Client: Which surface of the target does this nanobody cover?

Consultant: The target is Killer suppression protein from Chloroflexota. The nanobody covers a patch that joins helices near the N-terminus to a strand and tail at the C-terminus, with a loop from the middle of the chain alongside. All structures and binding effects here are computed rather than measured, and may be mistaken.

Client: The target sequence is: MDVYFASERLAKLLQTPRACTREFGPANAKWIPRRLDNLRFAANLHVMYSLPGGLHPLHGDRAETFAIKLQHGYRLIIAPADTPPPRKPDGGLDLEAIRSVTVLAVEDYHD

The starting nanobody is: QVQLVESGGGLVQPGRSLRLSCAASGYLISALTRAWYRQAPGKQRELVASISYGGRAKYADSVKGRFTISRDNGKNTVYLQMNSLKPEDTAVYYCNVLHHDYWGQGTQVTVSS

The two are predicted to dock like this:
Amino acid sequence: MDVYFASERLAKLLQTPRACTREFGPANAKWIPRRLDNLRFAANLHVMYSLPGGLHPLHGDRAETFAIKLQHGYRLIIAPADTPPPRKPDGGLDLEAIRSVTVLAVEDYHD
Amino acid sequence: QVQLVESGGGLVQPGRSLRLSCAASGYLISALTRAWYRQAPGKQRELVASISYGGRAKYADSVKGRFTISRDNGKNTVYLQMNSLKPEDTAVYYCNVLHHDYWGQGTQVTVSS
């Protein structure tokens, strides 16, 4: 898929191994690039359910965003990049039609 | 699409307190780590405090024990309680999602006799 970032600062952080180690620790500095590579390689968002880290829909005021597991309680947070996103006739997101995503953050859900 | 609006700044004497507010709109804000930054004239913007969705706070060494970050996820609002204010705390204070680079106008805090 096409992978965008919510900001240039976030893009630089997540793609700089030394900065990732300082911010997220050595384990996540290894896993963040692998999750990003899986996003780039996946044909659509639905494929991510079958990949390491999974795909976890968020709810409420976080609806239509998704979490991908990292290490130590961290999550990679993504959303469809298209505005409006592809939808099914029932109004739900069409994950097989979502081919572009935006990386919003890496979050610590441990606490 | 995400808008963050800072408020609560002002002119105060050393040793006094202020409480800053950061109101947010958009789907993303409740899931993301929020942060306060500050920028004094002629200096680089620095991270002051951050708070995760679950409420885990981190602080710059210069403000530990004096500043407290908190969040109300029901109101999509983050606060910075600033106690024992010093002239060195004089800056424009900005809120943002941690590691994002879009900035509002901020709120001015001036600590002076």

Where do they meet?

Consultant: Numbering runs sequentially along each chain, with no antibody scheme. In the binder's CDR1, A31 rests on target R62, while L32 and T33 meet target E107. In CDR2, R56 forms salt bridges with target D108 and D111. In CDR3, H99, H100 and D101 lie along target A6 to L10. Each design is made from, and compared with, the best so far, called the incumbent.

Client: What happens with L32V and Y53H?

Consultant: That design is inferior by the score. Binder L32 originally packs against target E107, while Y53 in CDR2 has no stable partner. A shorter valine may reach the target less well, but the variant cannot be placed reliably, and either mutation could be responsible.

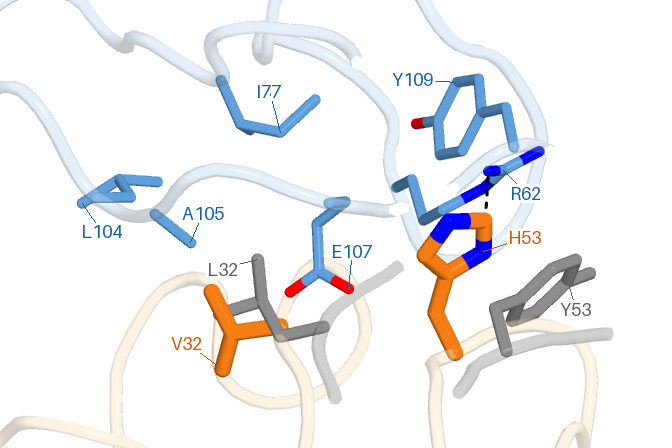
L32V and Y53H are shown with target R62, L104 and E107, with old side chains gray, new ones orange and target residues blue. The close-ups each come from a single predicted structure, whose polar contacts are dashed; the text counts only contacts that most of the models share.

Client: And L28M with H100F?

Consultant: By the score, it is inferior to the start. Binder L28, in CDR1, only grazes target T65 and L104, whereas H100 rests on target A6 and hydrogen bonds to the L104 backbone. Phenylalanine keeps a ring but lacks histidine's polar nitrogens, a plausible cost, though the new arrangement is uncertain.

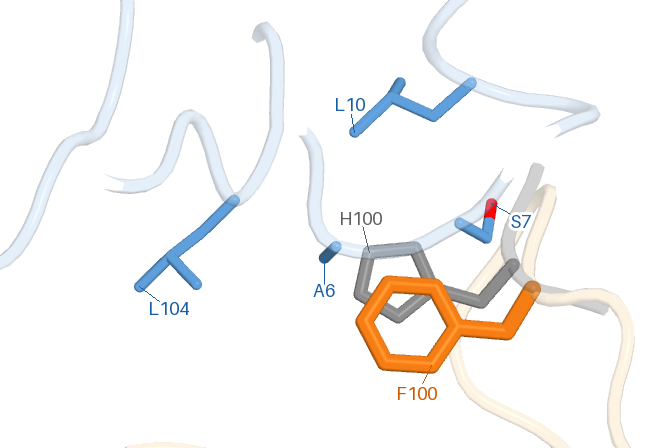
H100F is shown with target A6, S7, L10 and L104.

Client: How about G54R and H100D?

Consultant: The pair is far inferior by the score, with no dependable placement. Binder G54 in CDR2 has no lasting contact to lose, although arginine could restrict the loop. Aspartate at 100 has no ring to lay on target A6 and normally cannot donate a hydrogen bond to a backbone carbonyl, which may matter at target L104.

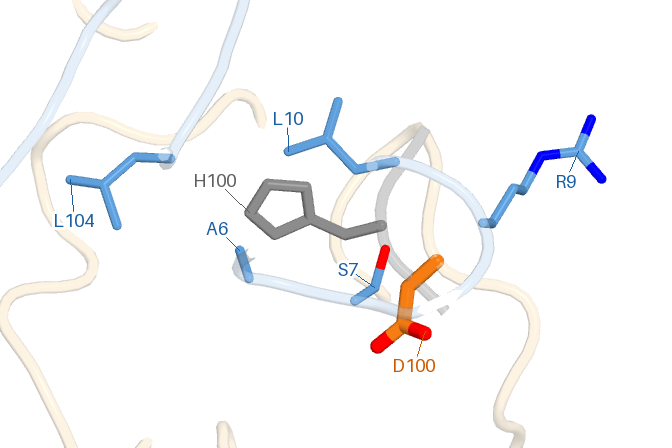
H100D appears beside target A6, S7, R9 and L104.

Client: What do S52K and H99V do?

Consultant: They leave the design far inferior by the score. Binder S52 in CDR2 has no steady partner, but H99 makes backbone hydrogen bonds with target S7 and L10, packs against L13 and E23, and hydrogen bonds to E23. The variant's contacts are unresolved, but a short, nonpolar valine probably cannot replace that side chain.

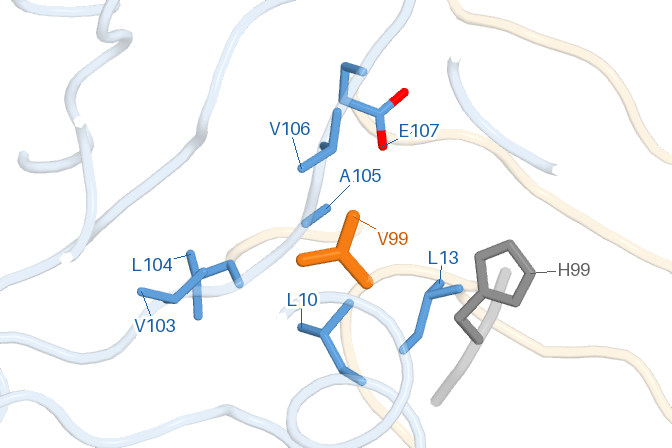
H99V is laid onto the incumbent's pose, near target L10, L13 and V106.

Client: Suppose the mutations are Y27W and D101Y.

Consultant: The score rates that far inferior. Binder Y27 in CDR1 only brushes target D61 and A63. D101 sits against target S7 and R9 and hydrogen bonds to the backbone of E8 and R9, at the start of a helix. A small carboxylate suits the exposed amides at such a site, so tyrosine may fit poorly, although no trustworthy pose confirms this.

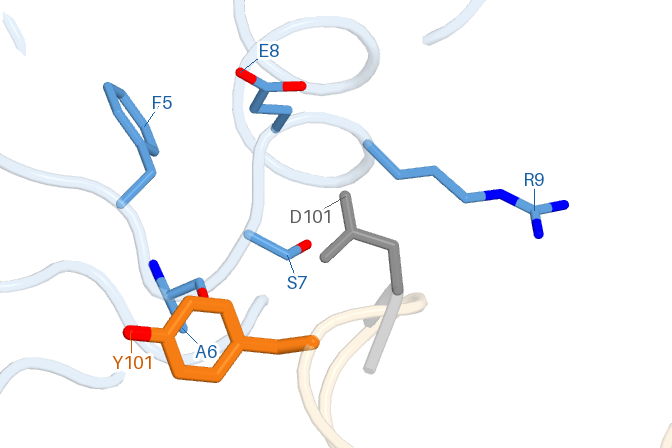
D101Y is overlaid on the incumbent's pose, beside target S7, E8 and R9.

Client: What about R56S with H99Y?

Consultant: It is far inferior by the score, so the start remains the incumbent. Serine cannot reproduce binder R56's salt bridges to target D108 and D111, and tyrosine may be too large for H99's place against target L13 and E23. Both are inferences, since the variant's position is unclear.

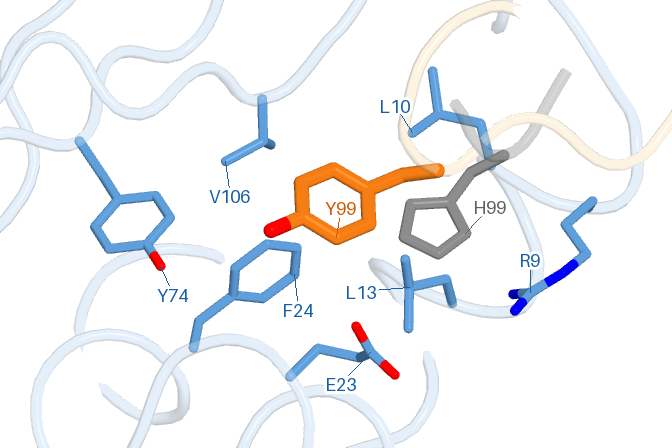
H99Y is drawn among target L10, L13, E23 and F24.

Client: And L28Y with S52K?

Consultant: This design is superior by the score and becomes the incumbent. Where leucine hardly reached the surface, binder Y28 packs against target E64, T65, A79 and L104. K52 adds a salt bridge to target D108. Elsewhere, binder Y53 gains contact with target D61, and L32 loses its packing on target E107. The larger ring may fill its site better, but the two mutations cannot be separated. Since S52K is tolerated here, H99V looks the likelier cause of the earlier loss.

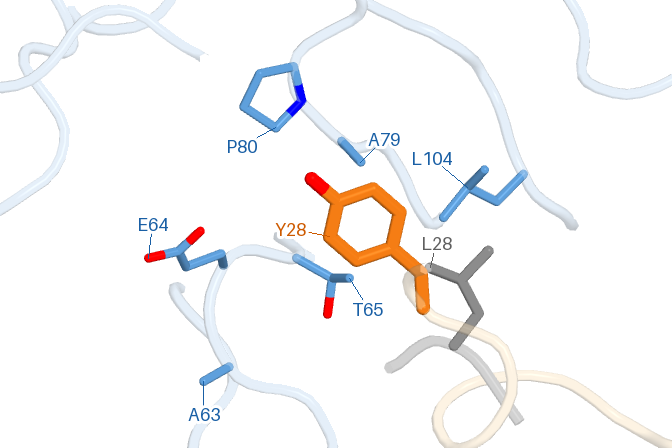
L28Y is shown with target E64, T65, A79 and L104.

Client: How do Y28L and H100N fare?

Consultant: Far inferior by the score, and without a credible pose. Restoring leucine presumably gives up the tyrosine's broad packing. Asparagine can still donate a hydrogen bond, but may not match binder H100, which in the incumbent touches target S7 while bonding to the L104 backbone.

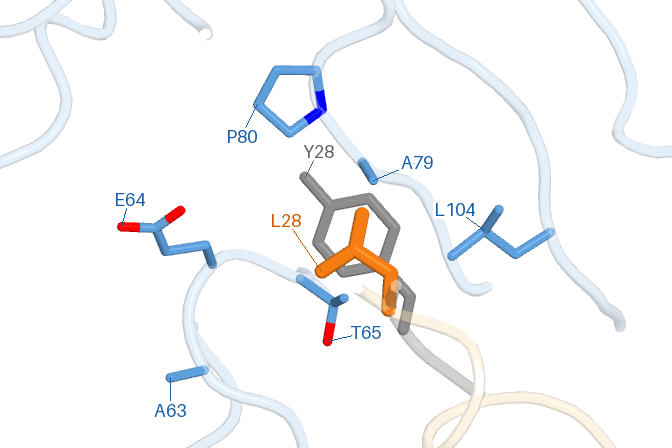
Y28L appears with target E64, T65, A79 and L104.

Client: What comes of A31G and K52N?

Consultant: The result is far superior by the score, and both mutations carry forward. In the previous incumbent, binder A31 packs on target R62 and makes a backbone hydrogen bond to Y109. G31 only skims those residues and target E107. N52 gives up the salt bridge, keeping faint contact with target E107 and D108. Thinner contacts do not explain the gain, though glycine might let CDR1 adopt a more comfortable backbone shape.

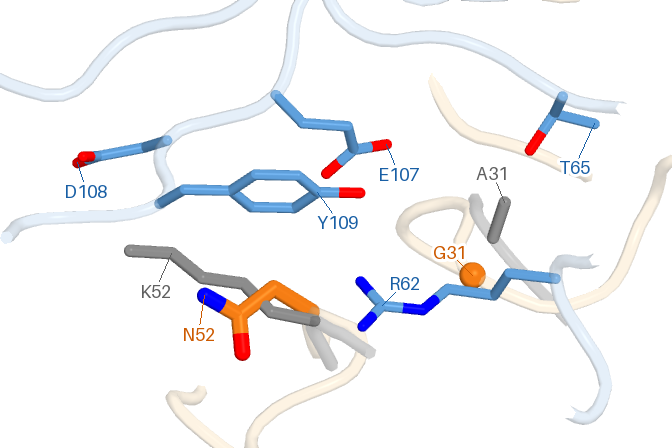
A31G and K52N are shown with target R62, E107, D108 and Y109.

Client: Then what about N52K with Y53H?

Consultant: The design is about level by the score, so the incumbent stays. Binder K52 regains the salt bridge to target D108 and hydrogen bonds to its backbone. H53 does what tyrosine did, bonding to target D61 and packing on D61 and R62. The extra charge pair brings no evident benefit, which hints that G31 mattered more than N52 in the preceding gain.

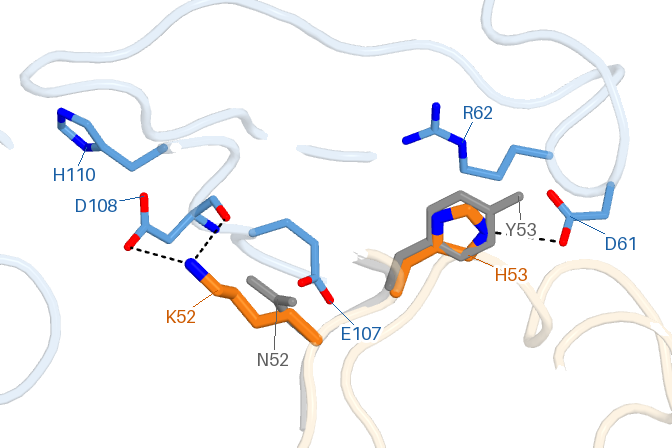
Y53H and N52K are drawn with target D61, R62 and D108.

Client: And Y28F with T33V?

Consultant: That combination is far inferior by the score. Each mutation removes a hydroxyl while roughly preserving shape. Binder T33 hydrogen bonds to target E107 through both backbone and side chain, and valine cannot make the latter bond. Phenylalanine could in principle keep Y28's packing, so I suspect position 33, but the pose is unreliable and either hydroxyl may matter.

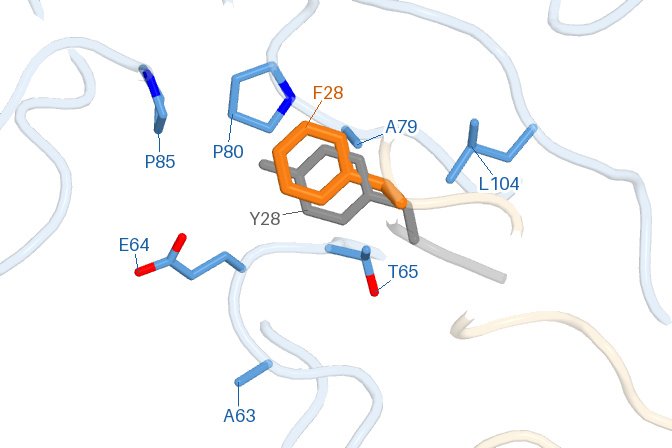
Y28F is shown amid target E64, T65, A79 and L104.

Client: How does Y53H do alongside Y102N?

Consultant: It comes out superior by the score, and both mutations join the incumbent. Binder H53 retains the hydrogen bond to target D61 and the packing on D61 and R62. Position 102 in CDR3 has no persistent target contact before or after. The contacts therefore leave the improvement unexplained, and neither mutation is tested alone.

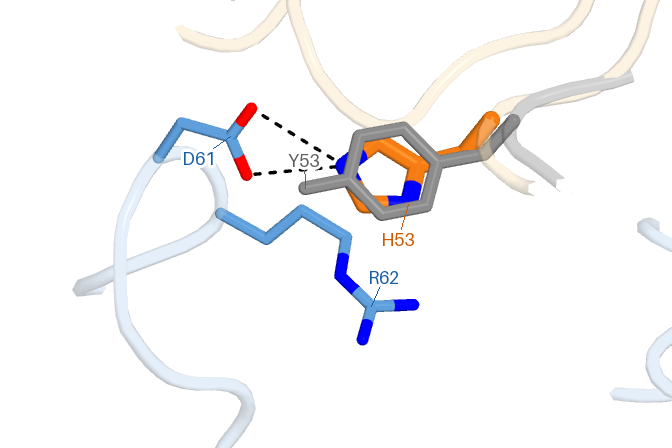
Y53H appears next to target D61 and R62.

Client: What is the effect of Y28K and L32Q?

Consultant: By the score, the design is far inferior. In the incumbent, binder Y28 and L32 both lean on target L104, with Y28 also covering E64, T65 and A79. Charged lysine and polar glutamine probably suit this partly nonpolar patch poorly, despite the nearby glutamate. The prediction settles on no clear arrangement.

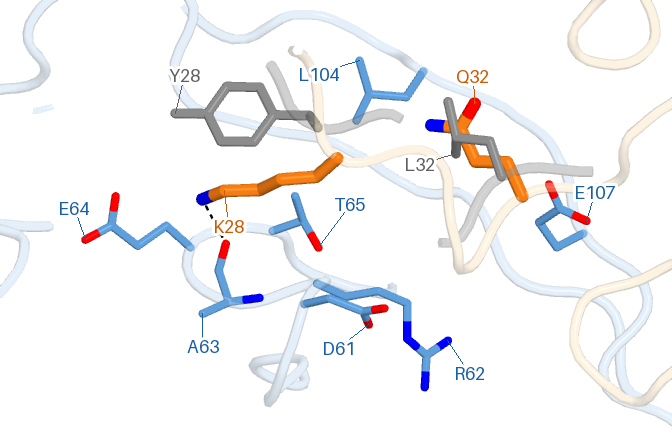
Y28K and L32Q are shown with target E64, T65, L104 and E107.

Client: And G31A with R56K?

Consultant: Far inferior by the score. Binder A31 recovers its contacts with target R62 and Y109, and binder S30 and H53 gain hydrogen bonds to the target's D61–R62 stretch. However, binder Y28 loses target E64 and A79, and Y27 loses its packing on target T83. K56 pairs with target D111, abandoning arginine's salt bridge to D108 and hydrogen bond to the H110 backbone. The added methyl may shift CDR1, but the lysine could equally contribute.

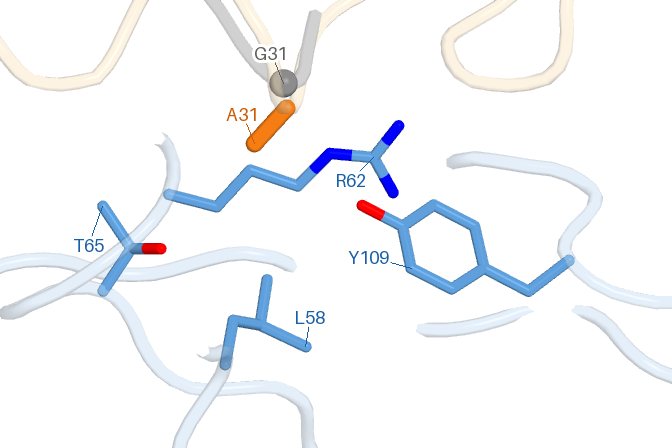
G31A is drawn with target L58, R62, T65 and Y109.

Client: What about G31V and D101R?

Consultant: The score places it far inferior, and its docking is uncertain. Valine adds a branched side chain where binder G31 lies close to target R62 and E107. Arginine replaces D101's hydrogen-bond acceptors with a long, positive group beside target R9. Crowding and charge repulsion are both plausible.

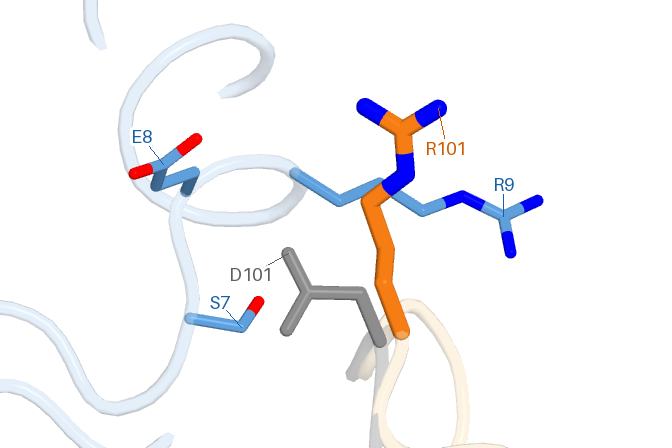
D101R is superimposed on the incumbent's pose, with target S7, E8 and R9.

Client: And T33A with R56L?

Consultant: This design is far inferior by the score. Binder A33 keeps the backbone hydrogen bond to target E107 but loses the side-chain one. L56 has no stable contact, forfeiting target D108 and H110. Binder N52 picks up a bond to the target's D108 backbone, while Y27 leaves target T83. Losing polar partners for this acidic stretch is the likely cost, though each mutation's share is unknown.

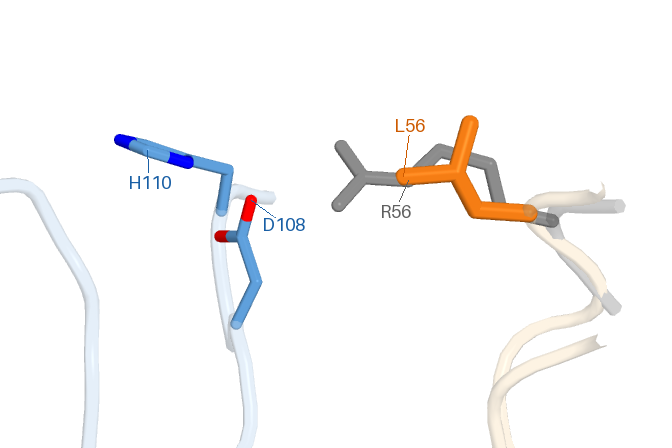
R56L is shown with target D108 and H110.

Client: Which design is best overall?

Consultant: The incumbent carrying L28Y, A31G, S52N, Y53H and Y102N. It is far superior to the start by the score, and its interface is predicted with confidence. Its sequence is: QVQLVESGGGLVQPGRSLRLSCAASGYYISGLTRAWYRQAPGKQRELVASINHGGRAKYADSVKGRFTISRDNGKNTVYLQMNSLKPEDTAVYYCNVLHHDNWGQGTQVTVSS

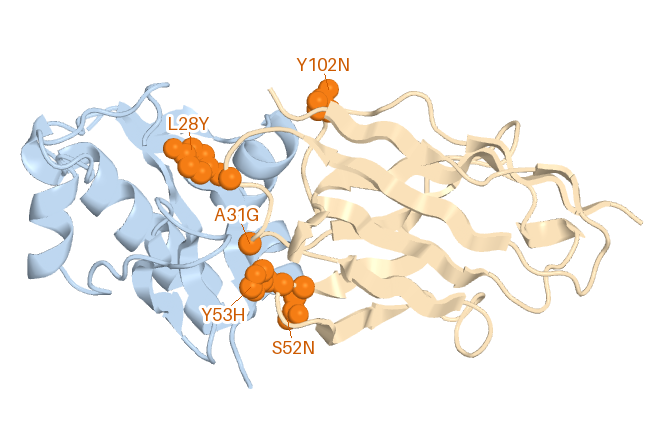
The whole final complex shows the target in pale blue and the binder in pale orange, with side chains that differ from the start as orange spheres.

Client: So what does this target want from a binder?

Consultant: Since the mutations come in pairs, individual preferences are inferred. The predictions favor keeping CDR3's polar trio: H99 against target L13 and E23, H100 bonding to the target's L104 backbone, and a small acidic D101 at the backbone of target E8 and R9. Every design replacing one of them is inferior.

In CDR1, they favor tyrosine at 28 across target E64, T65, A79 and L104, nonpolar leucine at 32 on target L104, glycine at 31, and threonine's hydroxyl at 33 for target E107. In CDR2, they favor arginine at 56 for target D108 and H110. Position 53 accepts either hydrogen-bonding ring, histidine or tyrosine, at target D61 and R62, and 52 appears to tolerate asparagine or lysine.

The predictions argue against bulk at 31, lysine at 28 with glutamine at 32, and stripping the polar groups from 33 and 56. They also caution against assuming that an extra salt bridge improves predicted binding, or that a conservative substitution is harmless.